Changing a minibinder against an abasic site processing protein

The target is the abasic site processing protein from Roseomonas mucosa.

Target sequence: MEGANDDDARSETIDTIASYKSAFAQRRCLIPVSAFYEWTGDKSPKTKWQFTLPGSEWFCFAGIWDRAETADGVVESYALTTLPPDPAFEKYHDRAPLVLERADYAAWLDSPSSAKALFTHPKRLPLQVELATV

Starting minibinder: MRSSLDPDEVTEEEAERAIAESPAVERVDLGNGTTLERLSNGNFLVRTPASRSGPVVIRFPDPDANLVVPPGSRFIFRIEIERER

Backbone model:
């Protein structure tokens, strides 16, 4: 994940920052994936790590989306919600994605207050990490 | 490898036929009467009631697209990349 990028929304400010507050209030989404990747290392080529959820072939990030009409047409965008990393994740990146358990999908979608509870008290699902062999 | 996810809007009758042919192995409650079911053939079925106040959006990072599921609609889709390795 990149620092000031268009596809990450930091949970600490998602409900107040101008870029994301309307989307968080009204346009939350689920982002289903089978895995995700992070890169580490000071020099190229960086080490690539694959993250999965043991016992599950798929899972969802908590996302928001937006749609804007521009001079060049309609632009759709999305961002995944990020958290400060827990100790298990911090060596891979300084932000962790908010990974939802299935029981929480409805709460993410229902309202801003039920969604906010999920990143205020995150469950920190036990991800498995493996070296990606590309 | 990334392949296109190709969601199909289906009728109620088509959804019931899909379930009859490939029974649900998992059901997830998305709230307000909306369900997400994983079928035994690997497809997902999402259904929203007409009474829901707004759509459910499922965002696919690959391909980079939104699936918008309006109230009273049903879609069948697949997550085609479960692991790249």
């Amino acid at each position: 994940m990149e620092g000031a990028n268009d596809d990450d929304a930091r949970s600490e400010t998602i409900d107040t920052i101008a870029s994301y507050k309307s989307a968080f209030a009204q346009r939350r989404c689920l982002i289903p994936v089978s895995a995700f990747y992070e890169w580490t290392g000071d020099k190229s080529p960086k080490t690539k790590w694959q993250f999965t959820l043991p016992g599950s072939e798929w899972f969802c990030f908590a996302g928001i989306w937006d749609r804007a009409e521009t001079a060049d047409g309609v632009v759709e965008s999305y961002a995944l919600t990020t958290l400060p990393p827990d100790p298990a994740f911090e060596k891979y990146h300084d932000r962790a994605p908010l990974v939802l358990e299935r029981a929480d999908y409805a709460a993410w979608l229902d309202s801003p207050s039920s969604a906010k509870a999920l990143f205020t008290h995150p469950k920190r699902l036990p991800l498995q990490v493996e070296l990606a062999t590309v | 490898m990334r392949s296109s996810l190709d969601p199909d809007e289906v009728t109620e009758e088509e959804a019931e036929r899909a379930i009859a042919e490939s029974p649900a192995v998992e059901r997830v409650d998305l709230g307000n009467g909306t369900t997400l079911e994983r079928l035994s053939n690997g497809n997902f079925l999402v259904r929203t009631p007409a009474s829901r106040s707004g759509p459910v959006v499922i965002r696919f990072p690959d391909p980079d697209a939104n699936l918008v599921v309006p109230p009273g609609s049903r879609f069948i889709f697949r997550i085609e990349i479960e692991r790249e390795r």

All structures here are computer models, so read every effect on binding as a prediction, not a measurement.

Mutant 1. R59I is predicted to be harmless, and the parent, meaning the best design so far, remains the starting sequence. Arg59, on the binder's fourth strand, packs against target Cys29, Ile31 and Tyr78 and forms a backbone hydrogen bond with target Leu30. Isoleucine keeps all but the Ile31 contact, while binder Asn66 gains a hydrogen bond to target Glu76. A positive charge seems unnecessary here.

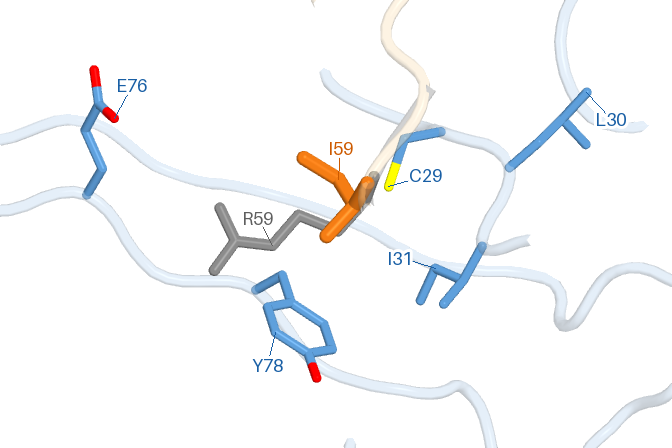
R59I beside target Cys29, Leu30, Ile31, Glu76 and Tyr78, with the old side chain gray, the new one orange and target residues blue. The close-ups each come from a single predicted structure, whose polar contacts are dashed; the description keeps to bonds found in a majority of the models.

Mutant 2. N32R is expected to enhance affinity and becomes the parent. From its loop in the binder, Asn32 only grazes Asp110 on a target helix. The longer, positively charged arginine forms a salt bridge with that aspartate and a hydrogen bond to its backbone, which probably explains the gain.

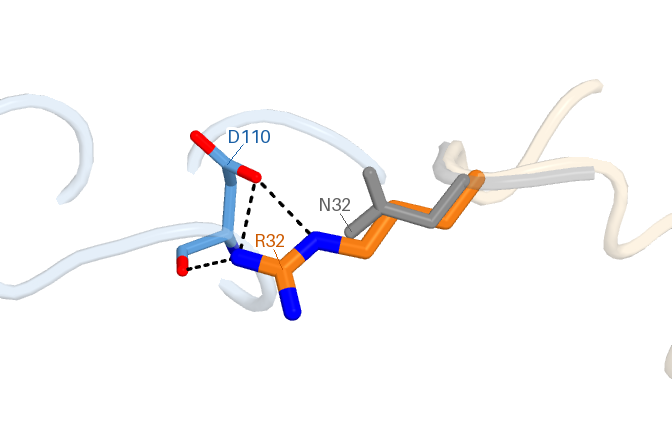
N32R with target Asp110.

Mutant 3. For E26N, the predicted effect is strongly negative, so the parent stays. Glu26, on the binder's first strand, hydrogen-bonds to target Trp58 and lies against target Arg102, forming a salt bridge. Asparagine, shorter and neutral, retains only a faint contact with Arg102. Binder Arg32 also loses its bond to the backbone of target Asp110. Reach and negative charge both plausibly matter at position 26.

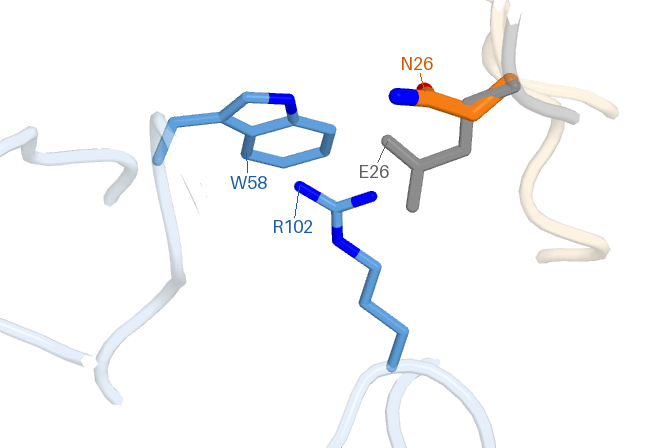
E26N with target Trp58 and Arg102.

Mutant 4. Together, V28D and E82T are predicted to be very harmful and are dropped. Val28, also on the binder's first strand, nestles against target Trp58, Arg102 and Tyr105. Aspartate gains a salt bridge to Arg102 but leaves Trp58, and binder Glu26 loses its hydrogen bond to that tryptophan. In the binder's tail, Thr82 gives up the glutamate's packing and hydrogen bond with target Tyr37. Placing a charge among aromatic rings may be costly, though either change could be responsible.

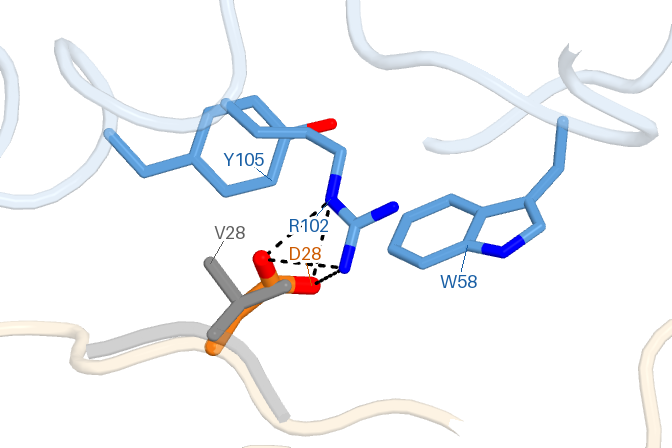
V28D with target Trp58, Arg102 and Tyr105.

Mutant 5. V57R with R59F has a positive predicted effect, and both changes are carried forward. These fourth-strand residues keep their backbone hydrogen bonds with target Leu30. Arg57 leaves the valine's contact with target Cys29, stays against Trp65 and takes over the salt bridge to target Glu76 that Arg59 makes in this model of the parent. Phe59 lets go of target Ile31 but spreads across Cys29, Trp65, Glu76, Ser77 and Tyr78. The pair may work by keeping the charge partner while adding an aromatic face.

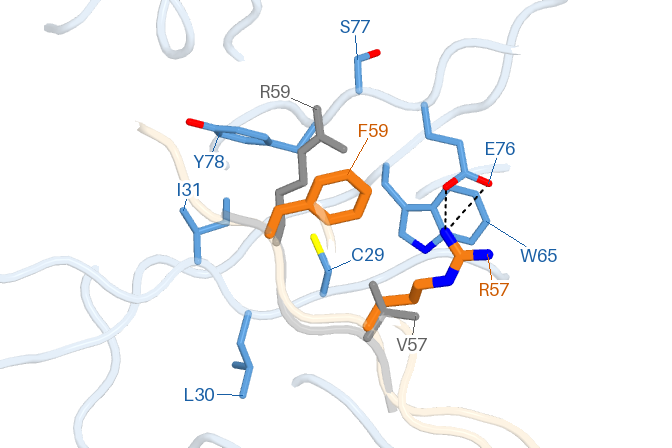
V57R and R59F with target Cys29, Leu30, Ile31, Trp65, Glu76, Ser77 and Tyr78.

Mutant 6. R57K is expected to reduce affinity, so arginine stays. Lysine preserves the backbone bond to target Leu30, the packing on Trp65 and the salt bridge to Glu76, and even adds contact with target Cys29. These contacts do not explain the loss. Perhaps arginine's flat guanidinium group suits the neighboring tryptophan and glutamate better.

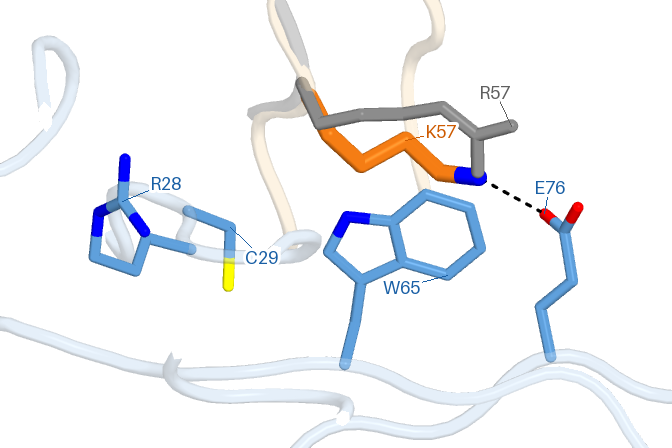
R57K with target Arg28, Cys29, Trp65 and Glu76.

Mutant 7. The combination of R38Q and R83Y is predicted to be harmful and is set aside. On the binder's second strand, Gln38 replaces a salt bridge to target Glu57 with hydrogen bonds to Glu57 and Trp58, while binder Glu26 loses its own bond to Trp58. In the tail, where Arg83 has no lasting contact, tyrosine packs against target Val33, Phe36, Phe61, Tyr78 and Leu80 and pairs its backbone with Ala35 and Tyr37. Neighboring tail residues engage too. The losses around Trp58 may outweigh all this, but the changes are not separated.

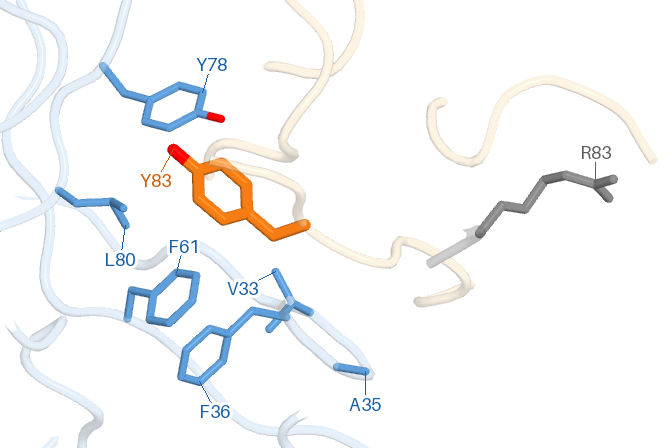
R83Y with target Val33, Ala35, Phe36, Phe61, Tyr78 and Leu80, the old binder overlaid on the new pose.

Mutant 8. D64G leaves predicted affinity about the same and is not adopted. Asp64, in a binder loop, only brushes target Tyr78, and glycine makes no lasting contact. Binder Ile81 picks up some packing on target Ser34. The aspartate apparently contributes little.

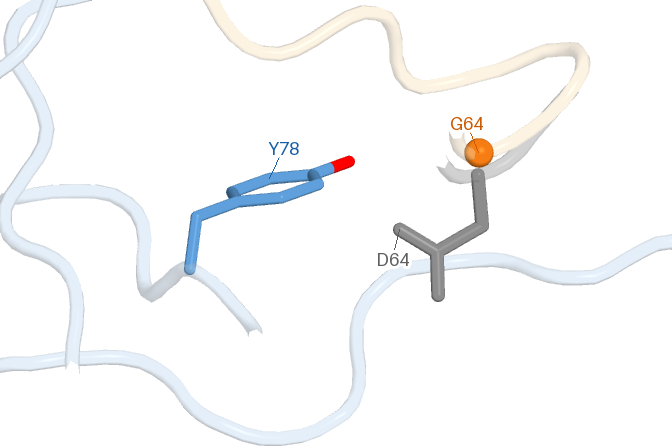
D64G with target Tyr78.

Mutant 9. E26A plus R85A is expected to reduce affinity sharply, and the parent is retained. Ala26 loses the glutamate's hydrogen bond to target Trp58 and its salt bridge with Arg102. At the binder's last position, Ala85 trades a glancing contact with target Lys48 for a backbone hydrogen bond to Thr133. Given mutant 3, position 26 is the likelier cause.

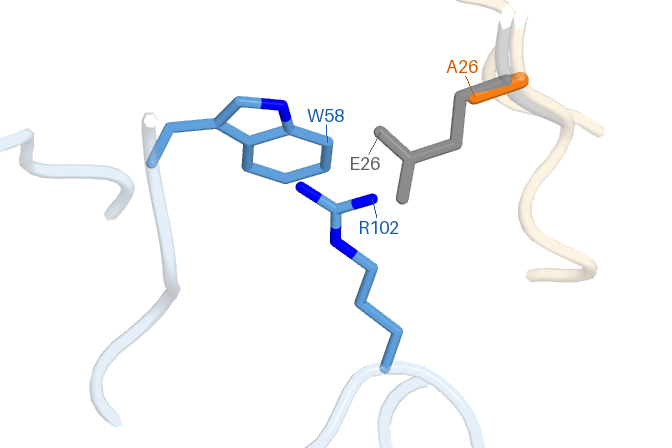
E26A with target Trp58 and Arg102.

Mutant 10. The predicted effect of E80K with E84D is neutral, so the parent stands. Both changes lie in the binder's tail. Position 80 scarcely meets target Ser34, whichever charge it carries. The shorter Asp84 loses the glutamate's packing on target Ala132 and Thr133 and its hydrogen bond to the Thr133 backbone, suggesting that these contacts are worth little.

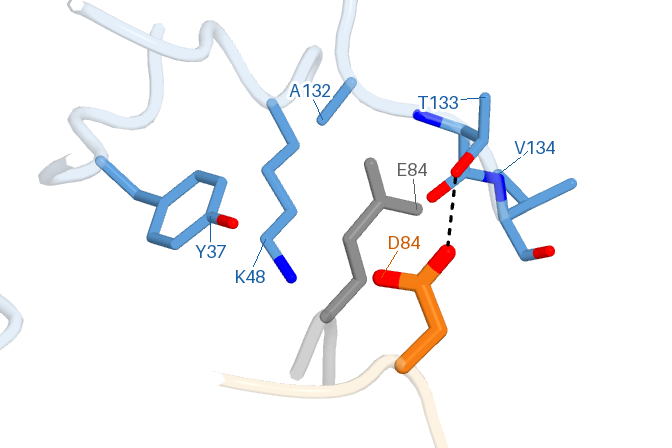
E84D with target Tyr37, Lys48, Ala132, Thr133 and Val134.

Mutant 11. F44V and E84N together have a strongly negative predicted effect and are discarded. Phe44, on the binder's third strand, rests on target Trp58. Valine no longer reaches it, and binder Glu26 and Val28 lose their hold on the same tryptophan. Asn84 exchanges the contacts with target Ala132 and Thr133 for faint ones with Met1, Tyr37 and Lys48. Since mutant 10 tolerates losing the Glu84 contacts, suspicion falls mainly on the missing phenylalanine ring.

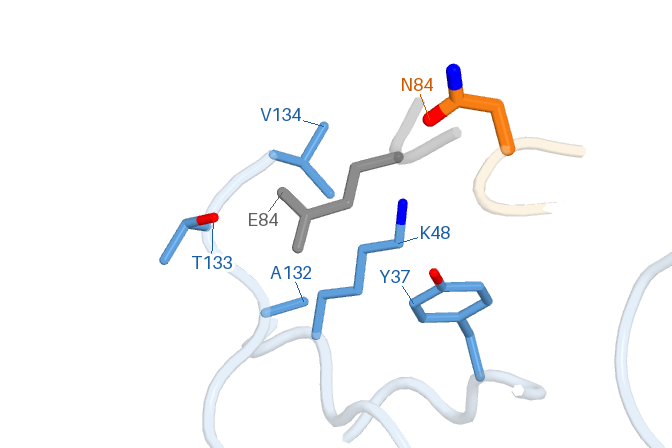
E84N with target Tyr37, Lys48, Ala132, Thr133 and Val134.

Mutant 12. R32N combined with P61Y is predicted to be very harmful, and neither is kept. Asn32 gives up the salt bridge to target Asp110, undoing mutant 2. Pro61, just past the binder's fourth strand, fits against target Ile31 and Val33, whereas tyrosine contacts target Tyr78 instead. The binder shifts on the target, pulling its Val28 off Trp58 and its Ile79 off Pro32. A compact proline may help seat the strand, although the reversal at position 32 probably shares the blame.

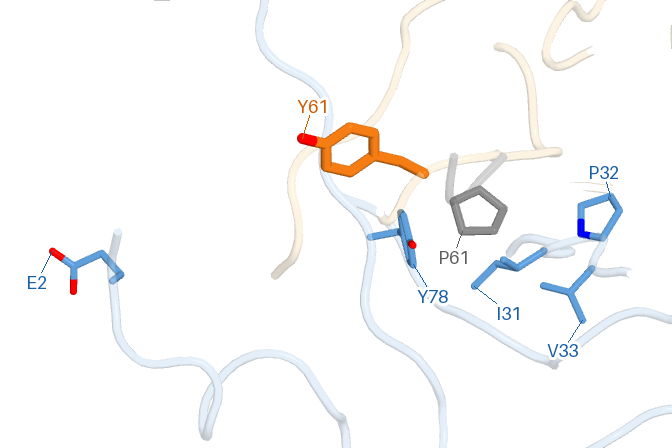
P61Y with target Glu2, Ile31, Pro32, Val33 and Tyr78.

Mutant 13. With E26A and F44H, a large drop in affinity is expected, leaving the parent in place. Ala26 again loses touch with target Trp58 and Arg102. His44 still packs on Trp58 and adds a hydrogen bond to it, but binder Val28 slips off that ring and binder Leu30 off target Leu30. Losing Glu26 could account for the result, so histidine's own effect remains uncertain.

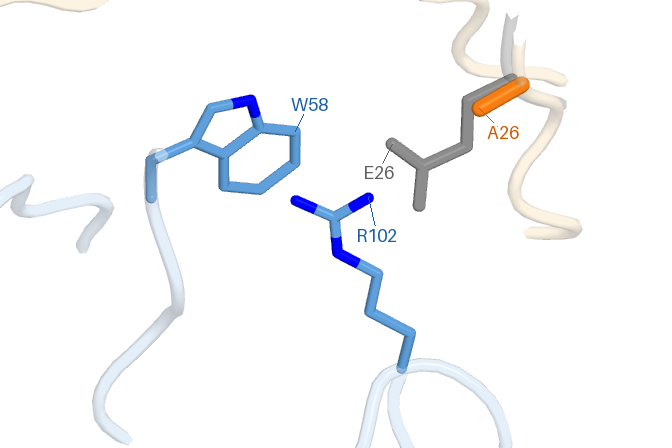
E26A with target Trp58 and Arg102.

Mutant 14. I58L is predicted to be harmless but brings no gain, and isoleucine stays. On the binder's fourth strand, either side chain packs against target Pro32. Leucine also reaches target Leu30, while the binder's own Leu30 loses contact with that residue. One hydrophobic contact seems simply to replace another.

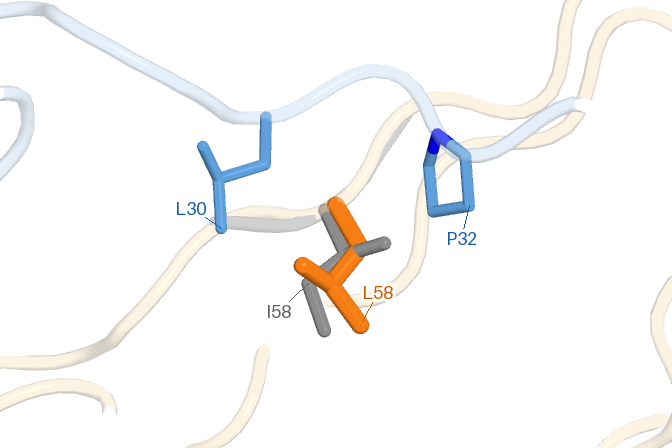
I58L with target Leu30 and Pro32.

Mutant 15. For I81A, the predicted effect is positive, making this the new parent. Ile81, in the binder's tail, barely meets target Ser34, but Ala81 forms a backbone hydrogen bond with it. Binder Glu82 now packs on target Ala35, and binder Arg83 gains a backbone bond to Ala35 and a salt bridge to target Asp8. Binder Asn66 loses its bond to target Glu76. Removing the bulky, branched side chain probably helps the tail lie along the target.

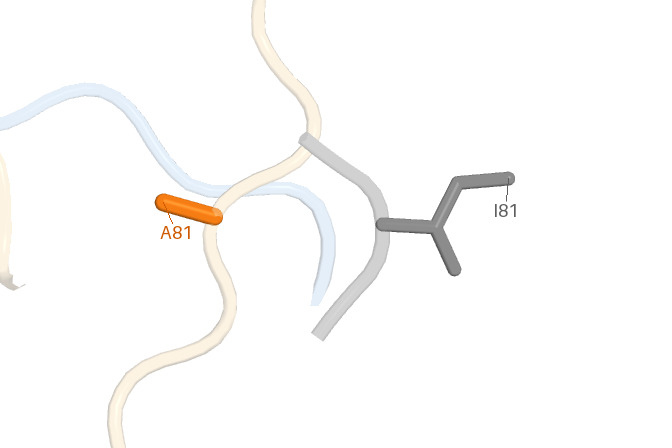
I81A, with the old binder overlaid on the new pose and no target residue near enough to be drawn.

Mutant 16. R57V with F59R is expected to reduce affinity and is not carried forward. This reversal of mutant 5 keeps the backbone bonds to target Leu30. Val57 regains target Cys29 but loses the salt bridge to Glu76, while Arg59 packs on target Ile31 and Tyr78 in place of the phenylalanine's broader coverage. The result supports Arg57 and Phe59 as a pair without dividing the credit.

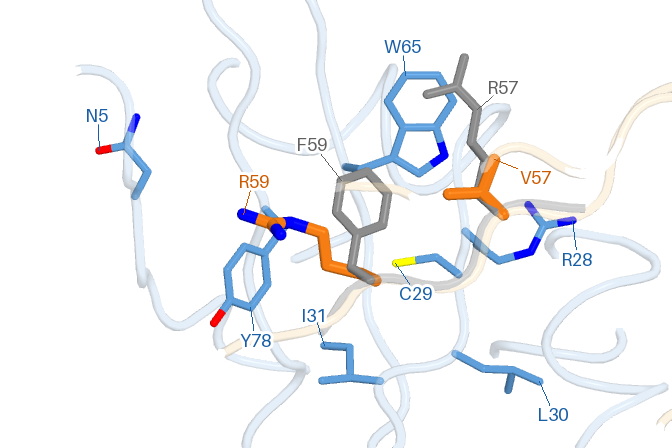
R57V and F59R with target Cys29, Leu30, Ile31, Trp65 and Tyr78.

Mutant 17. A81N has essentially no predicted effect, so the parent keeps alanine. Asn81 preserves the backbone pairing with target Ser34 and adds further hydrogen bonding to it, while binder Arg85 comes off target Trp39. This tail position seems to work through its main chain and to accept a modest polar side chain.

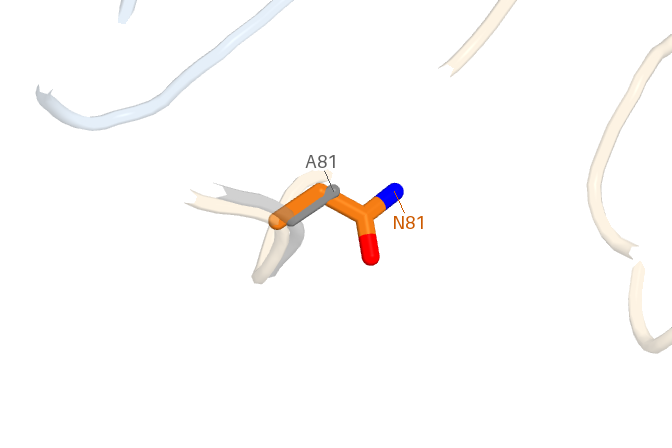
A81N, with no target residue near enough to be drawn.

Mutant 18. R57K, now made in the Ala81 parent, is predicted to be harmful and is dropped. As in mutant 6, lysine retains the contacts with target Leu30, Trp65 and Glu76 and adds Cys29. This time binder Ala81 also loses its backbone bond to target Ser34. The local contacts still offer no clear cause, but the repeat suggests that positive charge alone does not match arginine.

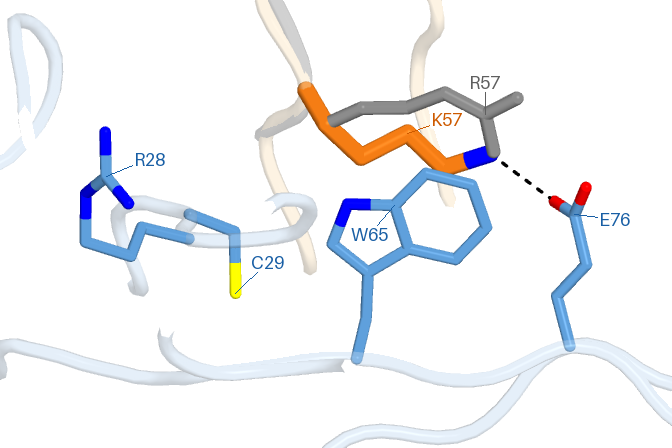
R57K with target Arg28, Cys29, Trp65 and Glu76.

Mutant 19. A81G together with R83Y is expected to enhance affinity, and both are adopted. Gly81 keeps and extends the backbone hydrogen bonding to target Ser34. Like arginine, Tyr83 pairs with the backbone of target Ala35 and Tyr37 and packs on Phe36, Phe61 and Leu80, but it also reaches Tyr78. The salt bridge to target Asp8 passes from binder position 83 to Arg85, which leaves target Trp39. Flexible glycine may help the ring settle into this hydrophobic patch. Neither change is tested alone, but the contrast with mutant 7 shows that the outcome with Tyr83 depends on its accompanying changes.

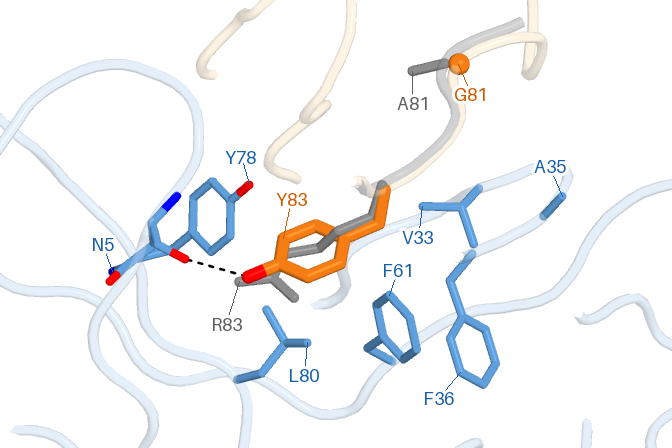
A81G and R83Y with target Val33, Ala35, Phe36, Phe61, Tyr78 and Leu80.

Mutant 19 is the best design overall. It carries N32R, V57R, R59F, I81G and R83Y, has a confidently modeled interface and is predicted to bind far better than the starting minibinder.

Final sequence: MRSSLDPDEVTEEEAERAIAESPAVERVDLGRGTTLERLSNGNFLVRTPASRSGPVRIFFPDPDANLVVPPGSRFIFRIEGEYER

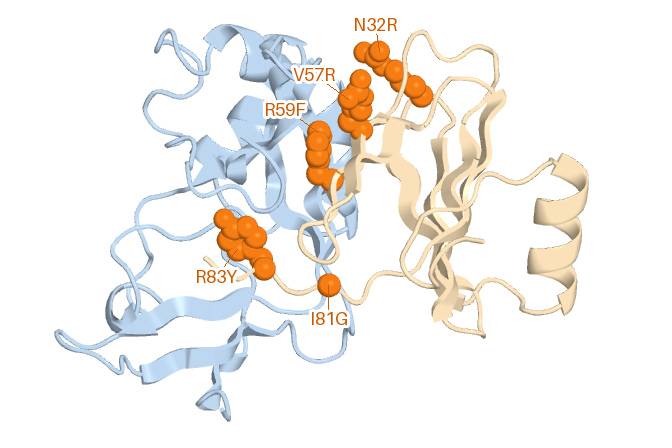
The final complex, with the target pale blue, the binder pale orange and side chains that differ from the start shown as orange spheres.

The predictions favor a binder that surrounds target Trp58 and Arg102, using glutamate at position 26, a hydrophobic valine at 28 and phenylalanine at 44. Glu26 has the most direct support, since the other two change only in pairs. Nearby, arginine at binder position 32 is favored for reaching target Asp110.

Along the fourth strand, the models prefer backbone pairing with target Leu30, arginine at 57 for target Trp65 and Glu76, and phenylalanine at 59 against Cys29, Trp65 and Tyr78. Binder position 58 accepts isoleucine or leucine against target Pro32, and Pro61 appears worth keeping. The tail does best following the backbone from target Ser34 to Tyr37, with glycine at 81 and tyrosine at 83 filling the patch around target Phe36, Phe61 and Leu80. Binder positions 64, 80 and 84 tolerate some variation.

The predictions argue against a short, neutral residue at 26, lysine at 57 and isoleucine at 81. With less certainty, they also disfavor a charge at 28, a small side chain at 44, a bulky ring at 61 and giving up Arg38. New contacts elsewhere are not predicted to rescue any mutant here that loosens the hold on target Trp58.